Interviewer: What surface of the target does the binder cover?

Designer: A largely helical patch on a DUF2264 domain-containing protein from Bacteroidota, with aromatic and aliphatic side chains bordered by arginines and loops. The structures and binding outcomes here all come from computation, not measurement.

Interviewer: The target sequence is MKKCVPIQELDEAMNRMIRHSEFCERMIAPDGTYPAFGRSVTYRTAAFQSLADVALRKKLPSHVSPAQVRCALTAVHRNMYEGNQNFDKDGWLVLGFNGHQPECADGYTSTGSLYMATLSFLPLGLPADDPFWTDAYADWTSKKAWKGGHLHKDYKVEY

The starting minibinder, our first parent, is LSRSLFRAFVALADDAGDPELADPRADFLRKIRDLSEEFAESGGDDTDEGLARFFAKLDEIVDEYEAARR

Here is the predicted structure of the unmutated complex.
């Protein structure tokens, strides 16, 4: 008898990833900035891996459209990568968050390992005709909130 | 490295819904998928040299798309 992973365990893992992705999407400010915290800060937009992965899997919750994720990630990517401050002369990411800031990284972190920042680009795996790429611009949650628009109820925070 | 992916992501986002670019966009994403599968099937070469080769090929794919979208 071959073993199968219980469906309940797979659903719980997916639900945790979806909830984490909603948190990440809300962290993107209207100007496309996000807080610089955590031990993995020098991996930059890897912080949005769960959001990108949920979008790639077509598992976004109904109140988070593919277009708003595209637009939020685009804003973050412009802030992080449009300028030259994060790249050395050979096009490798430098240790830091915005520019060369090596003290924010563990002493053994190599610049080559920073490829994890590519994880926010996972939606490039979606076909060109997917709504993620074809739908019109949409504000993401933080942008809606600061405009006074419709704002979906968030999860209860337990202290 | 991430600049090539950034260029691709922004170009696709800016070209949203343009029917004249449907075929170039499909070809571009197919090539990216094929490149990713090639490296996964080879066991993934996660050395600095292997990653440099991967991103050099990605840069070529992005350059071809940028030329096509003009």
């Amino acid at each position: 008898m071959k073993k199968c992973v219980p469906i309940q365990e797979l659903d719980e893992a997916m639900n945790r990833m979806i909830r984490h992705s909603e948190f990440c999407e809300r962290m993107i400010a209207p100007d496309g900035t996000y807080p610089a915290f955590g031990r993995s800060v020098t991996y930059r937009t890897a912080a949005f891996q769960s959001l990108a992965d949920v979008a790639l899997r077509k598992k976004l919750p109904s109140h988070v459209s593919p277009a708003q994720v595209r637009c939020a990630l685009t804003a973050v990517h412009r802030n992080m990568y449009e300028g030259n401050q994060n790249f050395d002369k050979d096009g490798w990411l430098v240790l830091g968050f915005n520019g060369h800031q090596p003290e924010c990284a563990d002493g053994y972190t190599s610049t080559g390992s920073l490829y994890m920042a590519t994880l926010s680009f996972l939606p490039l795996g979606l076909p060109a005709d997917d709504p993620f790429w074809t739908d019109a611009y949409a504000d993401w949650t933080s942008k809606k909130a600061w405009k006074g628009g419709h704002l979906h109820k968030d999860y209860k925070v337990e202290y | 490295l991430s600049r090539s992916l950034f260029r691709a992501f922004v170009a696709l986002a800016d070209d949203a819904g343009d029917p004249e670019l449907a075929d170039p966009r499909a070809d571009f994403l197919r090539k990216i998928r094929d490149l990713s599968e090639e490296f996964a099937e080879s066991g993934g070469d996660d050395t600095d040299e292997g990653l440099a080769r991967f991103f050099a090929k990605l840069d070529e794919i992005v350059d071809e798309y940028e030329a096509a979208r003009r």

What does Val10→Ile do in the binder's first helix?

Designer: Predicted affinity is essentially unchanged. Either side chain rests against target Arg78, so the extra carbon finds no new partner.

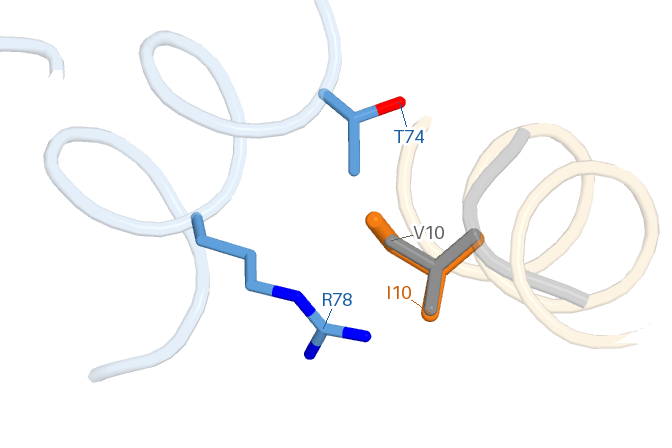
Val10→Ile beside target Thr74 and Arg78, with the old side chain gray, the new one orange and target residues blue. In every panel, a dashed line is a polar contact in that particular model; the description keeps to bonds found in a majority of the models.

Interviewer: And Leu5→Met/Ala52→Ile, in the first and third helices?

Designer: Predicted affinity holds level. Methionine keeps leucine's contacts with target Thr118 and Phe121, and isoleucine meets target Trp92 as alanine does.

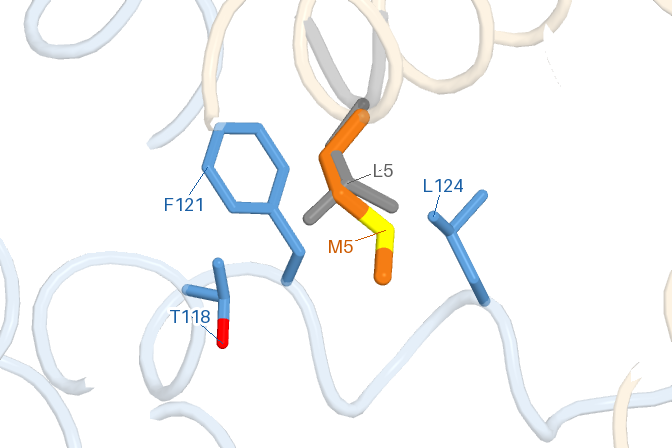
Leu5→Met with target Thr118, Phe121 and Leu124.

Interviewer: What about Arg25→Ile, in the second helix?

Designer: No real change in affinity is expected. Arginine's hydrogen bond to the backbone of target Trp133 gives way to nonpolar contact with target Ala128, so that bond seems replaceable.

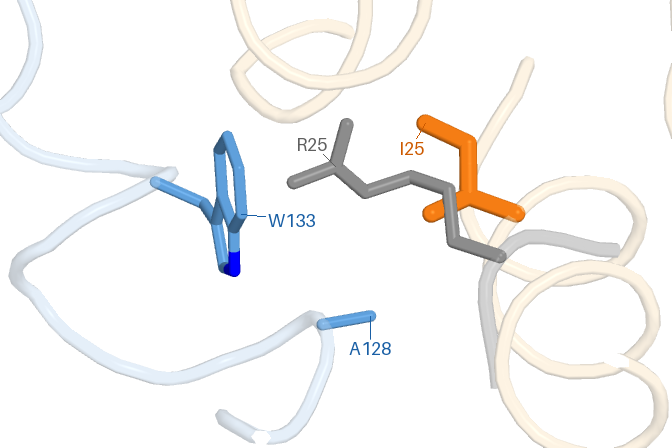
Arg25→Ile with target Ala128 and Trp133.

Interviewer: How does Ser2→His/Ala13→Asn/Asp48→Asn fare?

Designer: Predicted affinity stays about the same. In the first helix, position 2 trades target Tyr81 for Gly91, Trp92 and a hydrogen bond to the Asp90 backbone. Asn13 hydrogen-bonds to target Arg70 and Thr74, where alanine only leans on Arg70. Third-helix position 48 loses its faint contact. The new bonds may merely repay the cost of displacing water.

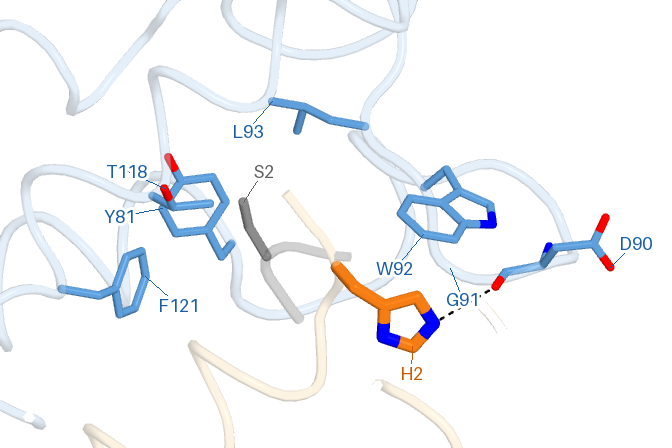
Ser2→His with target Tyr81, Asp90, Gly91 and Trp92.

Interviewer: And Leu1→Glu, at the binder's tip?

Designer: It has little effect on predicted affinity. Leucine touches target Trp92 and forms a backbone hydrogen bond with Gly91. Glutamate only grazes that loop, but binder Ser2 takes over the bonding to Gly91, perhaps compensating.

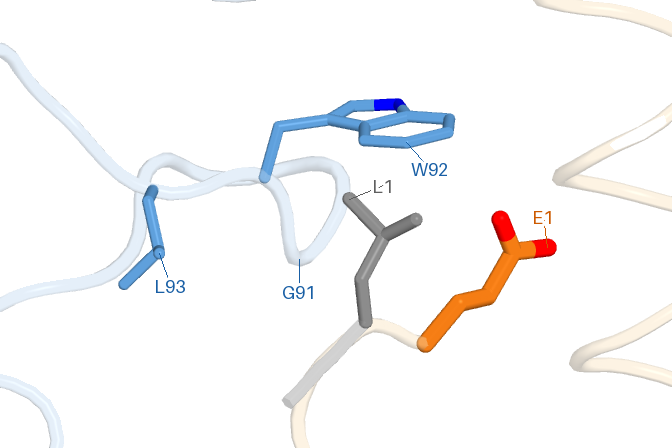
Leu1→Glu with target Gly91, Trp92 and Leu93.

Interviewer: What happens with Leu1→Ala/Phe9→Lys?

Designer: Predicted affinity decreases, and the model cannot place the binder reliably. In the parent, first-helix Phe9 nestles among target Leu73, Thr74, His77, Phe121, Pro123, Leu124, Phe132 and Trp133. Burying a charge in that mostly nonpolar pocket is the likely problem, though the two mutations aren't separated.

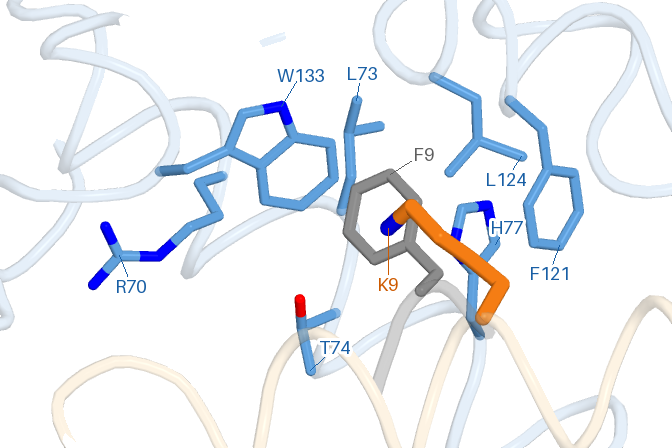
Phe9→Lys with target Leu73, His77, Phe121, Leu124 and Trp133.

Interviewer: How about Ala13→Gln/Asp48→Leu?

Designer: The pair leaves predicted affinity about where it was. Gln13 adds a hydrogen bond to target Arg70 and reaches Thr74, while Leu48 settles against target Trp92, which aspartate hardly reaches. Binder Arg25 loses its bond to target Trp133, possibly offsetting those gains.

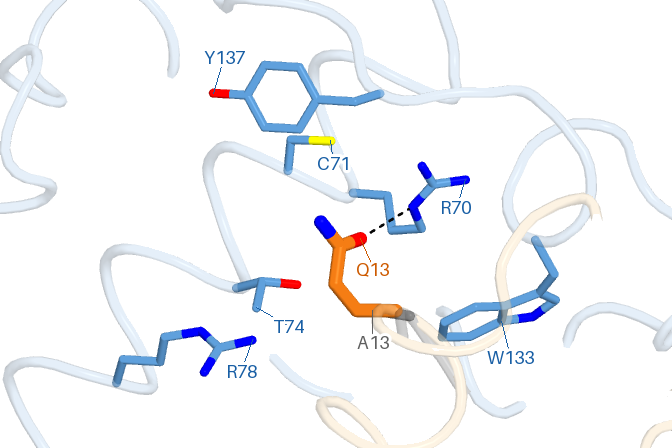
Ala13→Gln with target Arg70 and Thr74.

Interviewer: And Leu1→Ser/Asp23→Glu?

Designer: This is expected to enhance affinity, and it becomes the parent. Ser1 gives up leucine's contact with target Trp92 but still hydrogen-bonds to the Gly91 backbone. Position 23, in the second helix, has no stable target contact either way. The contacts don't explain the gain, and neither mutation can take sole credit.

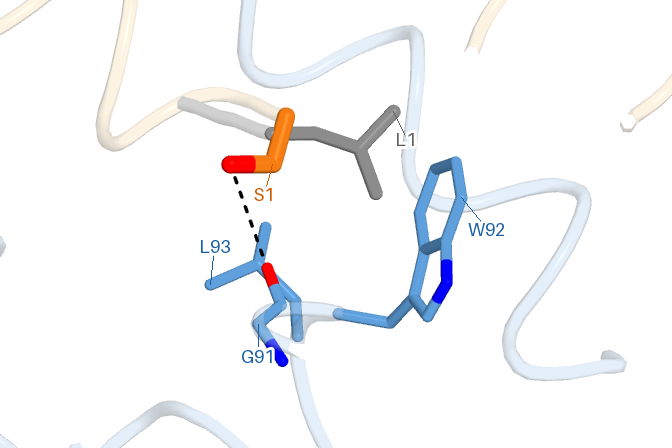
Leu1→Ser with target Gly91, Trp92 and Leu93.

Interviewer: What does Ala8→Trp do in the first helix?

Designer: Predicted affinity decreases sharply, and no dependable binding arrangement emerges. The parent's alanine lies against target Leu124. I infer that a bulky indole has no room there and keeps the helix from seating.

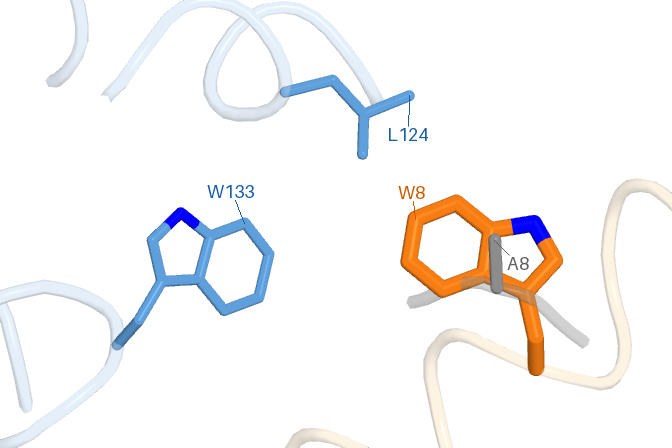
Ala8→Trp with target Leu124 and Trp133.

Interviewer: And Arg3→Ser/Leu5→Ser/Ala13→Asp, along the same helix?

Designer: Together they are expected to reduce affinity greatly, leaving the binder's position uncertain. In the parent, Arg3 hydrogen-bonds to target Asn84 and lies on Phe87, Leu5 covers target Thr118 and Phe121, and Ala13 touches target Arg70 and Thr74. Small serines probably cannot replace that packing, and aspartate may be costly to bury, but the blame can't be divided.

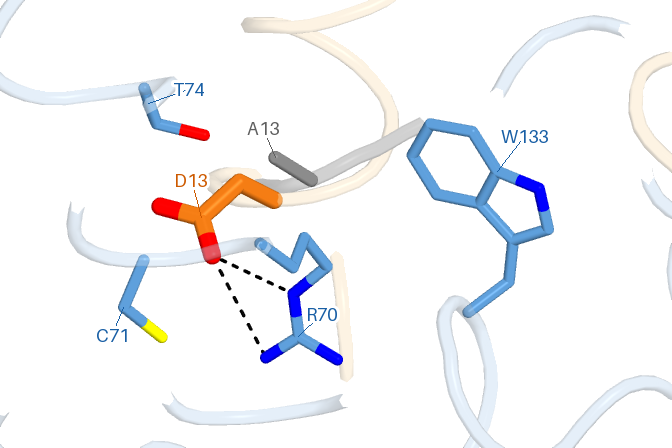
Ala13→Asp with target Arg70 and Thr74.

Interviewer: What about Val10→Tyr/Asp14→Trp?

Designer: Predicted affinity decreases. Tyr10 keeps valine's contact with target Arg78 and adds Thr74. One helical turn along, Asp14's salt bridge to Arg78 disappears, and tryptophan finds no lasting partner. Losing that charge pair plausibly outweighs the added packing.

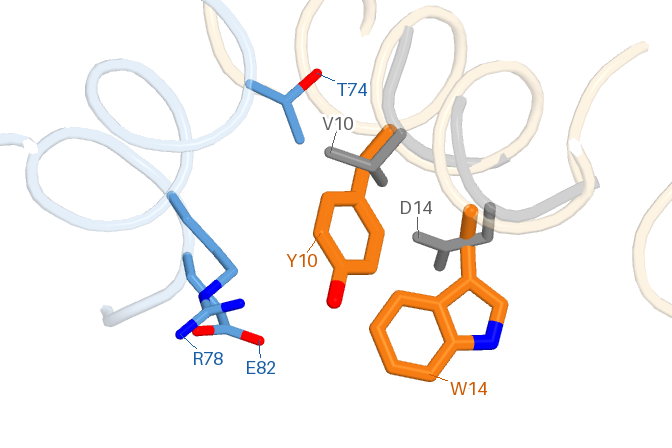
Val10→Tyr/Asp14→Trp with target Thr74, Arg78 and Glu82.

Interviewer: How does Leu5→Ile/Asp14→Glu come out?

Designer: It is expected to reduce affinity, and the modelled complex is too uncertain to show new contacts. Both swaps preserve chemistry but alter shape: isoleucine branches earlier where leucine meets target Thr118 and Phe121, and glutamate lengthens the acid that pairs with target Arg78. This design alone cannot say which matters.

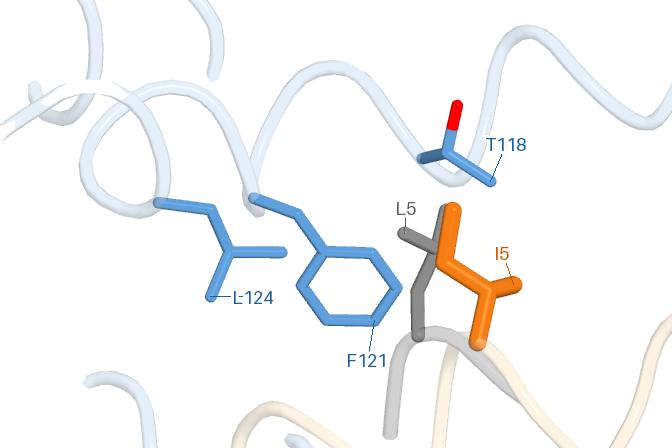
Leu5→Ile with target Thr118, Phe121 and Leu124.

Interviewer: And Leu5→Ile by itself?

Designer: Predicted affinity increases, making this the new parent. Ile5 keeps target Thr118 and Phe121 and adds Leu124. Nearby, binder Ser2 replaces Ser1 in bonding to target Gly91, and binder Arg3 bonds to the backbone of target Tyr81. The branched shape may seat this end of the helix better. The comparison also implicates Glu14 in the previous loss, suggesting that the acid's length matters.

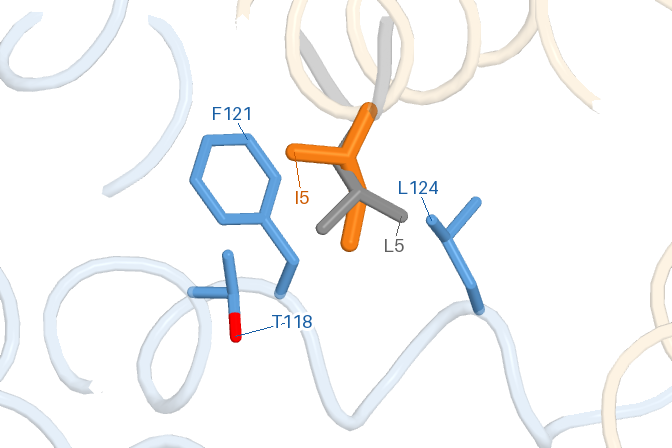
Leu5→Ile with target Thr118, Phe121 and Leu124.

Interviewer: What follows from Ile5→Leu/Val10→Ile?

Designer: Predicted affinity decreases. Both positions keep their partners, including target Leu124, but binder Ser2 and Arg3 lose their bonds to the backbones of target Gly91 and Tyr81. Since Val10→Ile alone is neutral in the starting binder, the return to leucine is the likelier cause, perhaps through helix placement.

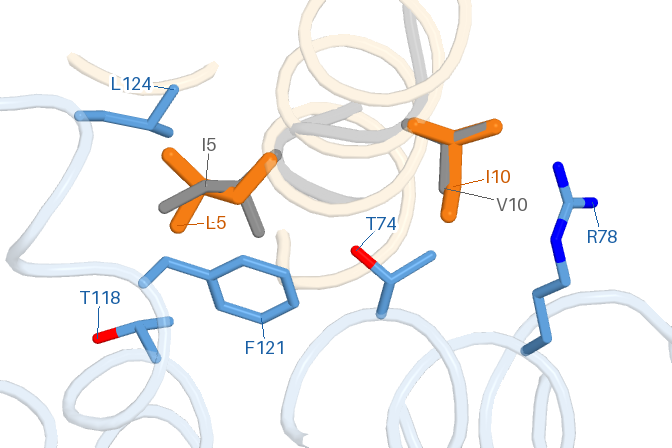
Ile5→Leu/Val10→Ile with target Thr74, Arg78, Thr118, Phe121 and Leu124.

Interviewer: And Ile5→Leu/Pro24→Leu/Arg33→His?

Designer: This combination is expected to enhance affinity and takes over as the parent. Leu5 holds target Thr118 and Phe121 but releases Leu124. In the second helix, His33 hydrogen-bonds to the backbone of target Leu124 and touches Gly125, whereas arginine has no persistent contact. Position 24 stays off the interface, though removing proline might steady the helix. His33 is a plausible contributor, but its effect isn't isolated.

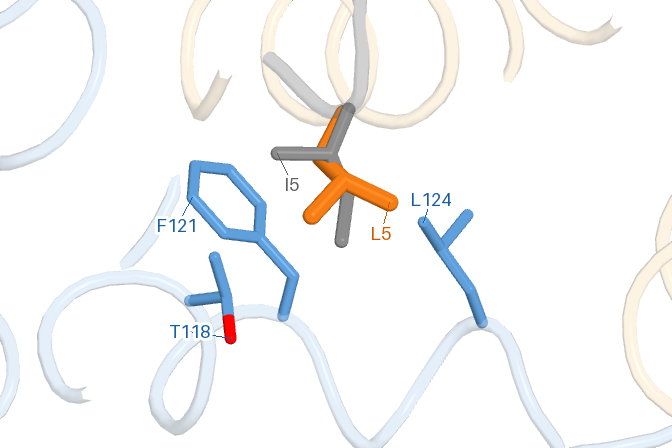
Ile5→Leu with target Thr118, Phe121 and Leu124.

Interviewer: What about Leu5→Met/Arg25→Gly?

Designer: Here predicted affinity decreases. Met5 adds target Leu124 to leucine's contacts, and position 25 only brushes the target before and after. However, binder Phe9 loses target Leu124, and binder Gly17 loses a backbone hydrogen bond to target Trp133. Methionine is tolerated in an earlier design, so glycine may be loosening the second helix.

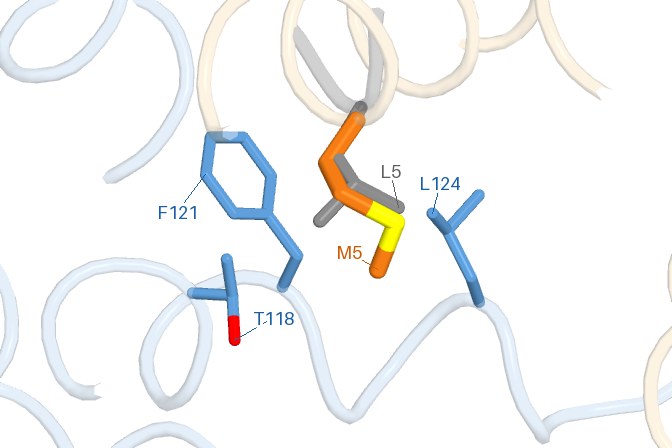
Leu5→Met with target Thr118, Phe121 and Leu124.

Interviewer: And Leu5→Phe/Ala16→Ile/Arg25→Tyr?

Designer: A large decrease in affinity is predicted. Phe5 adds target Leu124, loop position 16 switches from target Arg70 to Trp133 and Thr134, and Tyr25 rests on target Ala128. Meanwhile, binder Ala13 loses target Arg70, and Gly17's bond to target Trp133 breaks. The added bulk may displace the binder, though no single mutation is shown to be responsible.

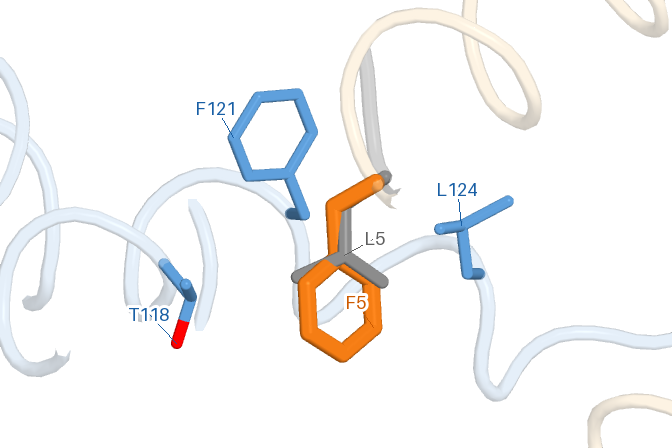
Leu5→Phe with target Thr118, Phe121 and Leu124.

Interviewer: Which design is best overall?

Designer: The one carrying Leu1→Ser/Asp23→Glu/Pro24→Leu/Arg33→His, with leucine restored at position 5. Its predicted affinity is far above the starting binder's, and its interface is confidently modelled.

Its sequence is SSRSLFRAFVALADDAGDPELAELRADFLRKIHDLSEEFAESGGDDTDEGLARFFAKLDEIVDEYEAARR

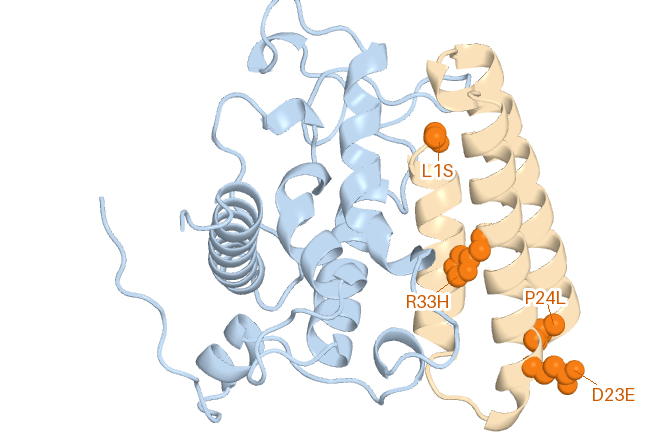
The final complex, with the target pale blue, the binder pale orange and side chains that differ from the start as orange spheres.

Interviewer: So what does this target want from a binder?

Designer: The predictions favor a closely fitting first helix. Binder Phe9 fills the nonpolar pocket, Phe6 lies against target His77, Arg78, Tyr81, Glu82 and Phe121, and Leu12 meets target Trp133. Position 5 suits a medium aliphatic side chain, with isoleucine ahead of leucine in the one direct comparison. Position 8 suits a small residue facing target Leu124, and position 14 a short acid paired with target Arg78.

Around that core, the best design uses Arg3 against target Asn84 and Phe87, Leu29 against target Leu124 and Ala128, and Leu51 against target Trp92. Its Ser1, Gly17 and His33 hydrogen-bond to the target's backbone.

The predictions argue against bulk at position 8 and glutamate at 14. Less directly, they disfavor charge at 9, serine or phenylalanine at 5, tryptophan at 14 and glycine at 25. Extra contacts alone often bring no predicted gain, so preserve the fit of the first helix when adding them.